Scientist: The target is the bacterial DNA-directed RNA polymerase subunit omega: MARITVDDCLDRIQNRFDLTLAAAYRARQVASGASAFVEPGRHKPTVIALREIAAGHVGKEVLNRGKA

The starting minibinder is: MSVKEALKLLKKLINKIIEEFEEEAEEADKIDDPDDIEDRRDEAEESDELFRRLFRQNIAEARAQGASEEELLKVLESIDKFEAAAVELLKKLQ

The two are predicted to dock like this:
């Protein structure tokens, strides 16, 4: 099982507060039934969210949609 | 975003992960397969390490932006609960 790091995520969302918010918001979407953009495996929604960010599937734009 | 808003959102994320650890701990009581236990332990260790580092970086950034020690204390208490939940889960997964 390949592990990601916070640095992998920071390469995509460089502000730590924005990263935390994007991860939290995306994790709620996944927990509510949204399809994951990465293979979910046994990962919980919070880890799925960070893996999606590290892979470039989710970025800061998720924050704009949540605030629209 | 403001430091106060960031700390509130960080605390929400911490609580979500605590819920995830607690749910996994309840499921762990039902597992006899050693390979399944090992896989679940690897997942829990990854989540613990990943979020512990994220949380500490958020605390450091909040402190750099002028968060009061009282504001930080409440979030640090939540982080302590997160670590306790991780320890309890890992104990069950041996």

Colleague: Nothing here has been made or tested; structures and binding effects alike are predictions.

Scientist: The first design has E20->L and Q65->L. Binder E20 hydrogen-bonds to target T46, including its backbone, and lies against K44; Q65 touches target F17.

Colleague: Predicted affinity decreases sharply, and no reliable pose emerges. Leucine cannot make E20's hydrogen bonds, a likely cause, though both replacements came together.

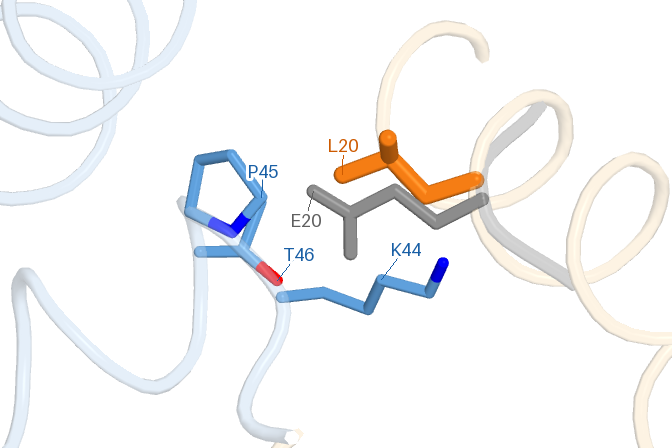
E20->L overlaid on the earlier pose near target K44, P45 and T46, with the old side chain gray, the new orange and target residues blue. In every panel, a dashed line is a polar contact in that particular model; the discussion ignores those that don't recur across predictions.

Scientist: What about A6->I, S47->A and L50->I? Binder A6 meets target F17, S47 grazes V47, and L50 nestles against target I4, T5, V6 and L50.

Colleague: This is expected to be a much weaker binder. I6 and A47 keep the same partners, but I50 loses target V6, so its shape may suit that patch poorly.

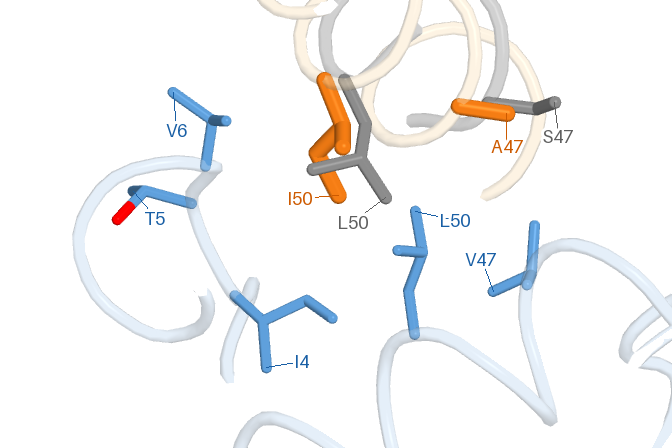
L50->I and S47->A beside target I4, T5, V6, V47 and L50.

Scientist: And A6->V with E61->M? Both old residues rest on target F17.

Colleague: Predicted affinity is essentially unchanged, so the incumbent, our running best, stays. Both new side chains still meet F17 while binder M1 and Q65 leave it, perhaps an even exchange.

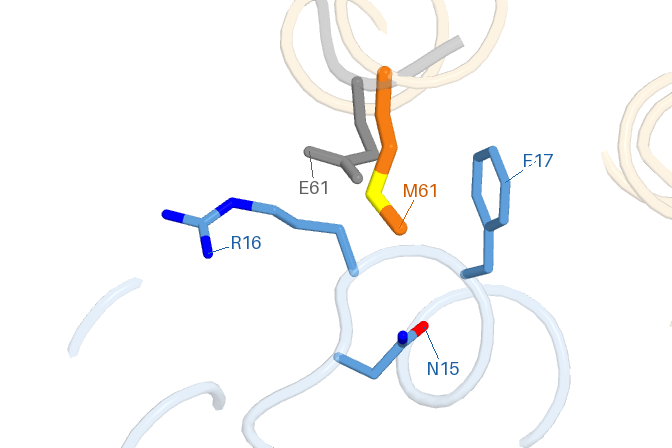
E61->M near target N15, R16 and F17.

Scientist: Next, L50->V and Q57->N. Binder L50 sits on the target's I4 patch, and Q57 hydrogen-bonds to target R16.

Colleague: Predicted affinity increases, and this becomes the incumbent. V50 keeps all of leucine's partners, N57 only brushes R16, and binder E46 gains a hydrogen bond to target I4's backbone. Shorter side chains may let the helix settle better, although that bond also appeared in designs that brought no gain.

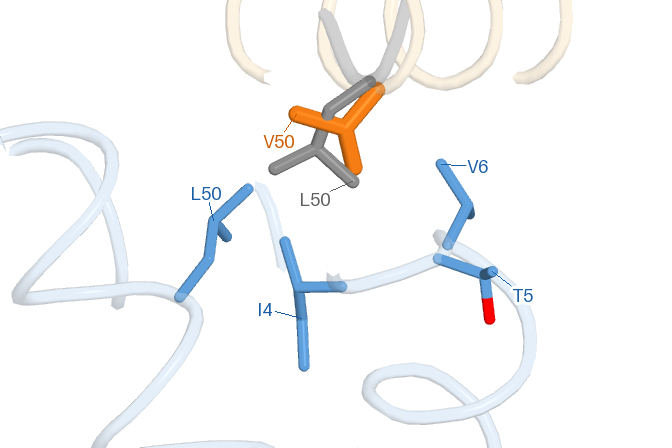
L50->V against target I4, T5, V6 and L50.

Scientist: How about E20->W, E45->Y and N58->A? Binder E20 holds target T46, E45 pairs with R3, and N58 hydrogen-bonds to T20.

Colleague: We expect a far weaker binder. The pose shifts, W20 lies across target A27, R28, A31 and T46, and all those polar links vanish. Added bulk apparently cannot substitute for them.

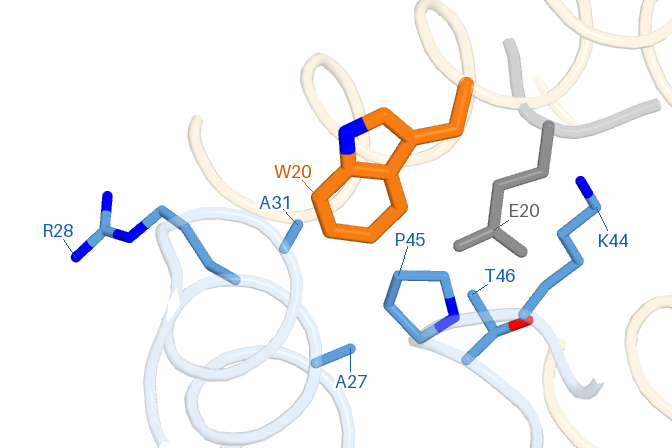
E20->W among target A27, R28, A31, K44, P45 and T46.

Scientist: Take D36->F and N58->Q. Binder D36 forms a salt bridge with target R42; N58 touches R16 and F17 besides bonding to T20.

Colleague: Predicted affinity decreases. F36 leans on R42 without pairing charges. Q58 keeps the T20 bond and adds one to R16's backbone, but leaves F17. Either loss could matter.

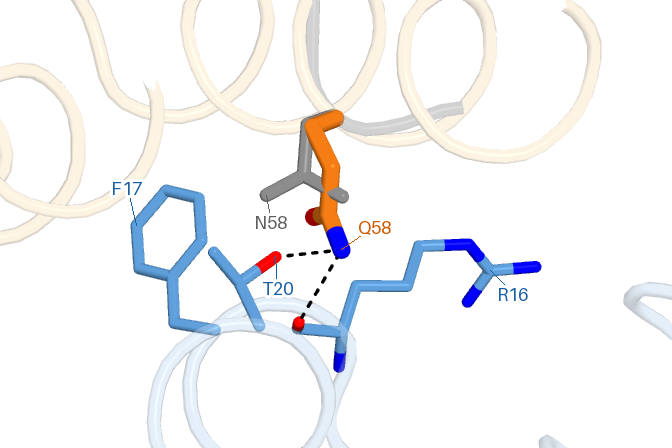
N58->Q with target R16, F17 and T20.

Scientist: What of E43->D and E46->L? Binder E43 contacts target R42 and hydrogen-bonds to H43; E46 binds I4's backbone and pairs with R51.

Colleague: A much weaker binder is expected. D43 keeps H43 and takes over the R51 salt bridge, but L46 offers only nonpolar contact with target I4 and L50. The lost backbone bond may be costly.

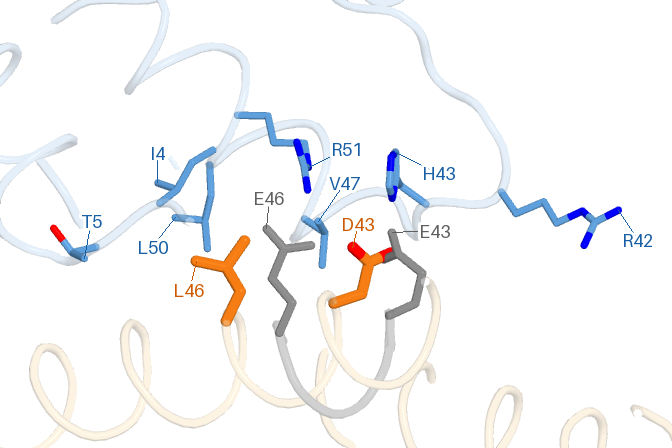
E46->L and E43->D near target I4, T5, R42, H43, V47, L50 and R51.

Scientist: Now R53->W, N58->H and Q65->F. Binder R53 grazes target V6, N58 bonds to T20, and Q65 skims F17.

Colleague: Predicted affinity goes down. W53 covers target V6, L10 and R16, while F65 finds no lasting partner. H58 touches T20 without the hydrogen bond, which may outweigh the added packing.

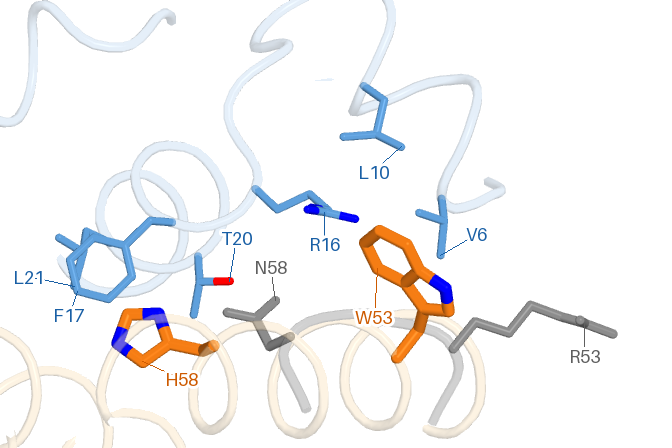
N58->H and R53->W beside target V6, L10, R16, F17, T20 and L21.

Scientist: Then L9->P, E20->R and N58->R? Binder L9 lies on target L21, while E20 and N58 bond to T46 and T20.

Colleague: The decrease in predicted affinity is large, with no trustworthy pose. Proline disrupts helices, and arginine puts positive charge near target K44 and R16; any of these could be responsible.

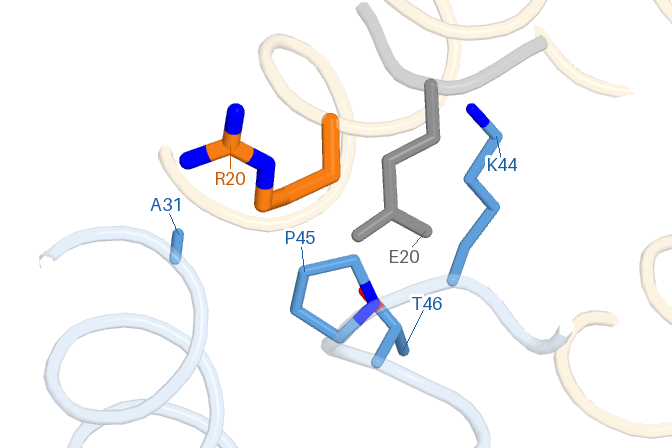
E20->R near target A31, K44, P45 and T46.

Scientist: Consider R40->Y, E46->A and E49->R. Binder R40 sits near the like-charged target R42, E46 holds I4 and R51, and E49 pairs with R3.

Colleague: It is expected to bind far more weakly. Y40 rests on R42, but A46 and R49 make no stable contact, and binder E45 also loses R3. The target's arginines probably need those acidic partners.

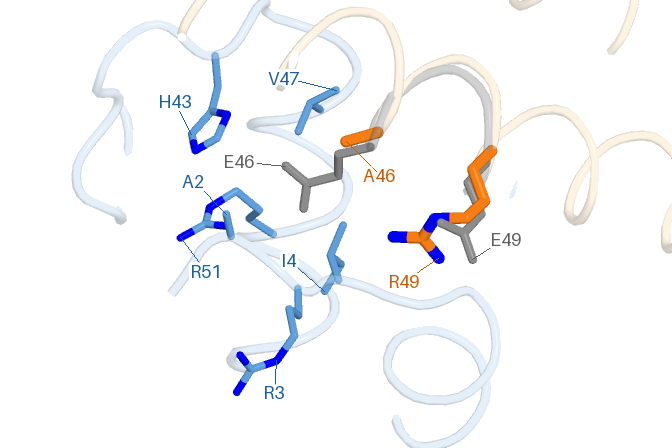
E46->A and E49->R around target A2, R3, I4, H43, V47 and R51.

Scientist: What happens with L10->V, D36->R and S47->A? Binder L10 meets target T20, D36 pairs with R42, and S47 brushes V47.

Colleague: That gives a weaker predicted binder. V10 hardly reaches T20, A47 changes little, and R36 loses R42. Both replacements of D36 remove its salt bridge, suggesting that it helps.

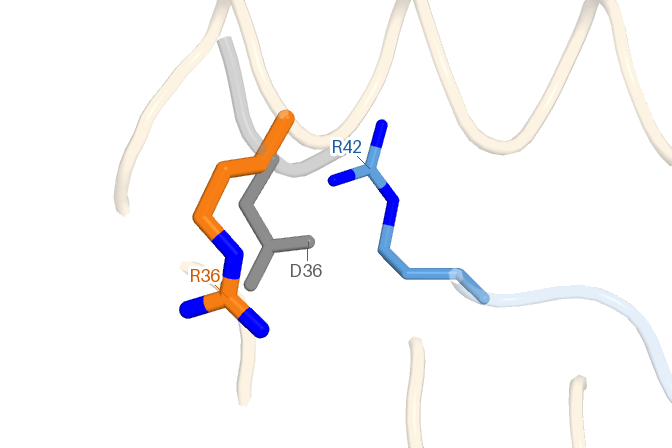
D36->R beside target R42.

Scientist: And E20->L, E46->L and L89->V? The binder's glutamates bond to the backbones of target T46 and I4; L89 has no regular partner.

Colleague: Predicted affinity falls steeply. The binder shifts, with L20 on target A27, R28 and T46, L46 on I4 and V47, and V89 still unengaged. Those backbone bonds probably help fix its position.

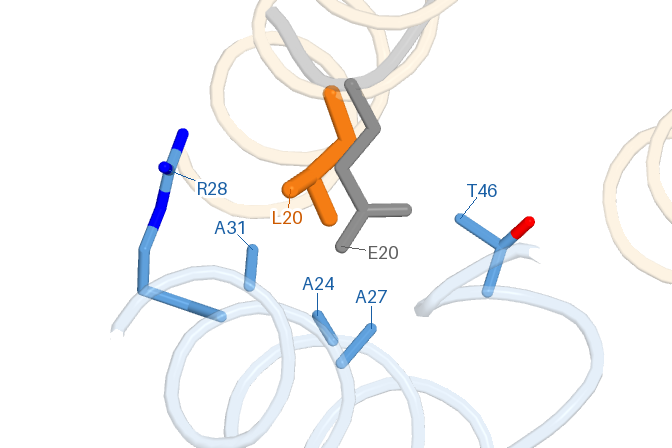
E20->L, with the old binder overlaid on the new pose, near target A24, A27, R28, A31 and T46.

Scientist: Next come K16->E and E61->Y. Binder K16 grazes target A31 and T46; E61 lies against F17.

Colleague: We expect a much weaker binder, without a dependable pose. Tyrosine might crowd F17 where methionine seemed tolerated, or the charge reversal might hurt; the contacts cannot say.

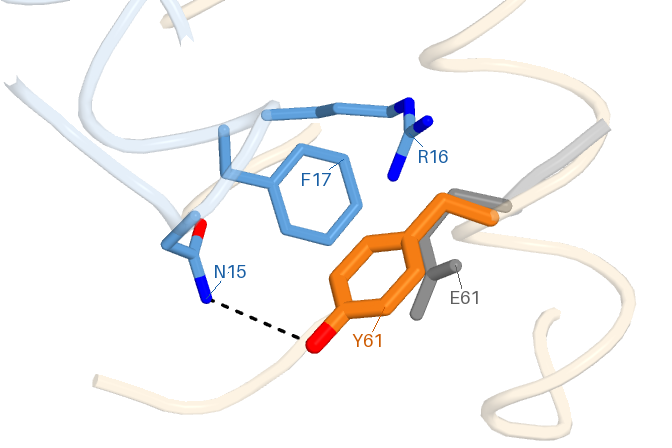
E61->Y near target N15, R16 and F17.

Scientist: How do A6->V, R40->M and E43->R fare? Binder A6 touches target F17, R40 is near R42, and E43 hydrogen-bonds to H43.

Colleague: This is expected to be a stronger binder, and becomes the incumbent. V6 keeps F17, M40 stays clear of the target, and R43 bonds to R42's backbone while lying against R42 and H43. That bond and relief of R40's repulsion may outweigh R43's own like charge, but no replacement is isolated.

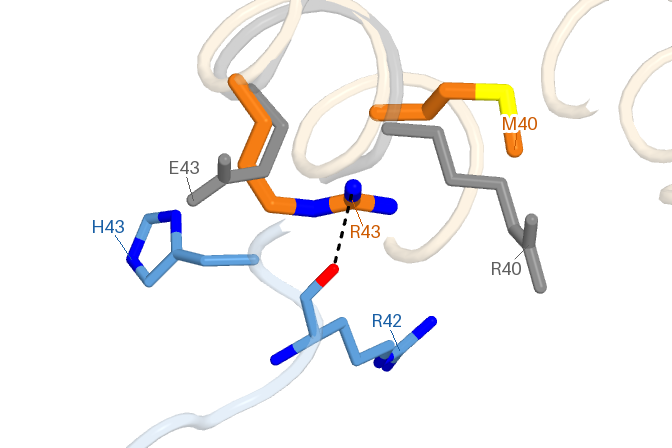
E43->R and R40->M beside target R42 and H43.

Scientist: Now K16->I, R43->D and N58->Q. Binder K16 skims target A31 and T46, R43 holds R42's backbone, and N58 bonds to T20.

Colleague: Predicted affinity decreases. In a shifted pose, I16 meets target A24, Y25 and R28, and D43 bonds to H43 and K44's backbone. The R42 and T20 bonds are gone, possibly explaining the drop.

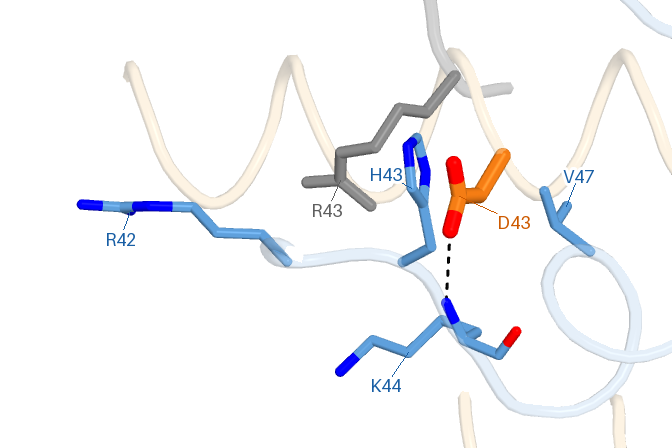
R43->D among target R42, H43, K44 and V47.

Scientist: And just R43->D and N58->Q, from those same contacts with target R42 and T20?

Colleague: Here predicted affinity decreases greatly, so K16->I seems to have cushioned the previous design. D43 bonds to target H43 instead of R42. Q58 retains T20 but leaves F17, and binder L54 loses T20, suggesting a poorer fit.

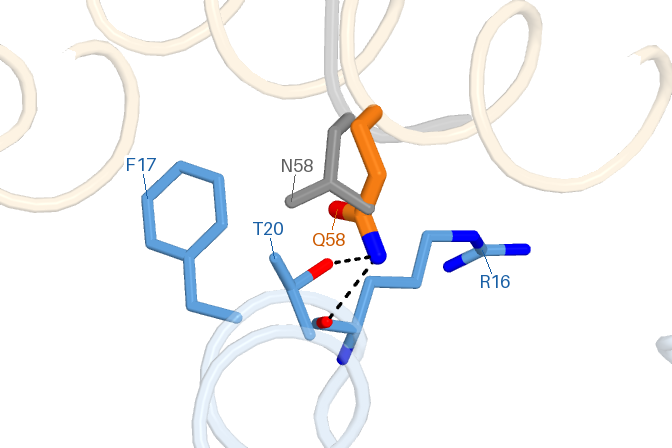
N58->Q beside target R16, F17 and T20.

Scientist: What about K16->E, S47->A and E49->R? Binder K16 brushes target A31 and T46, S47 grazes V47, and E49 pairs with R3.

Colleague: A far weaker binder is predicted. E16 gains a salt bridge with target R28 and A47 changes little, but R49 faces R3 with like charge. Repulsion is plausible, though K16->E and S47->A also recur only in weaker designs.

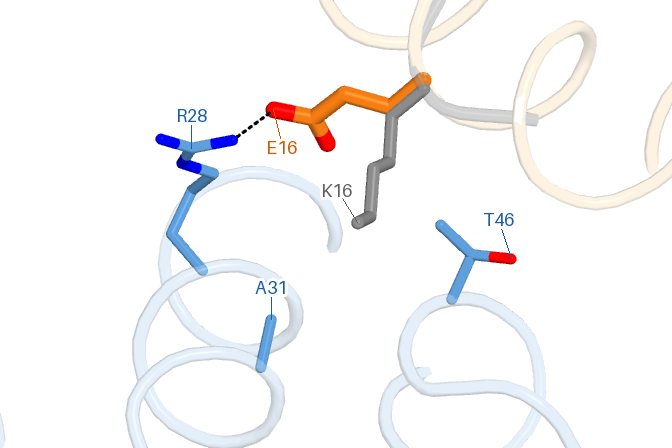
K16->E near target R28, A31 and T46.

Scientist: Then D39->E and N58->Q? Binder D39 scarcely reaches target R42; N58 touches F17 and bonds to T20.

Colleague: Predicted affinity drops substantially, although E39 forms a salt bridge with R42. Q58 bonds to target R16 and T20 but again leaves F17, while binder L54 loses T20 and N57 loses R16. Glutamine may be too long here, though it never appears alone.

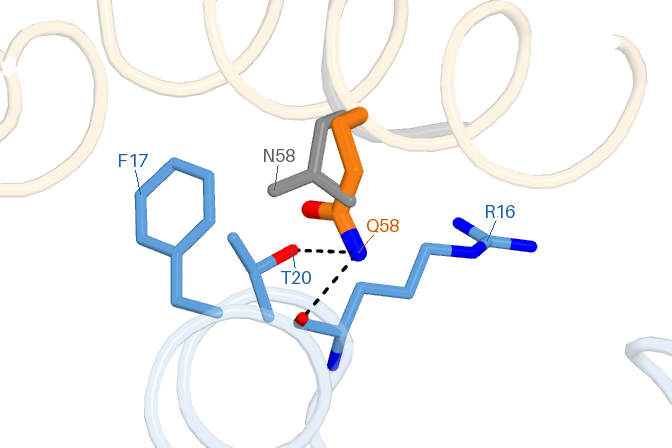
N58->Q against target R16, F17 and T20.

Scientist: Which design is best overall?

Colleague: The one carrying L50->V, Q57->N, A6->V, R40->M and E43->R, expected to be a much stronger binder than the start: MSVKEVLKLLKKLINKIIEEFEEEAEEADKIDDPDDIEDMRDRAEESDEVFRRLFRNNIAEARAQGASEEELLKVLESIDKFEAAAVELLKKLQ

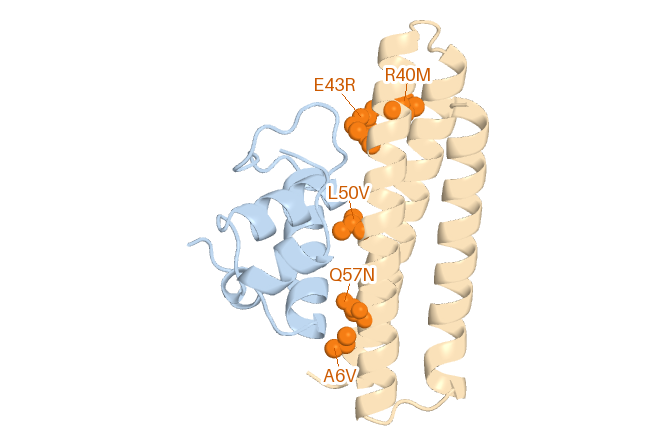
The final complex, with the target pale blue, the binder pale orange and side chains that differ from the start as orange spheres.

Scientist: So what does this target want?

Colleague: The predictions favor precisely placed polar groups: binder E20 bonding to target T46, E46 to I4's backbone and R51, and N58 to T20. They favor acids at binder 36, 45 and 49 facing target R42 and R3, with methionine at 40 and arginine at 43 reaching R42's backbone. Modest nonpolar side chains complete the interface: binder V50 on target I4, V6 and L50, V6 on F17, and L9 on L21. They disfavor trading the polar anchors for hydrophobic groups, lengthening N58, or putting positive charge opposite R3. Most of this is inferred from grouped replacements, and an extra contact does not guarantee higher predicted affinity.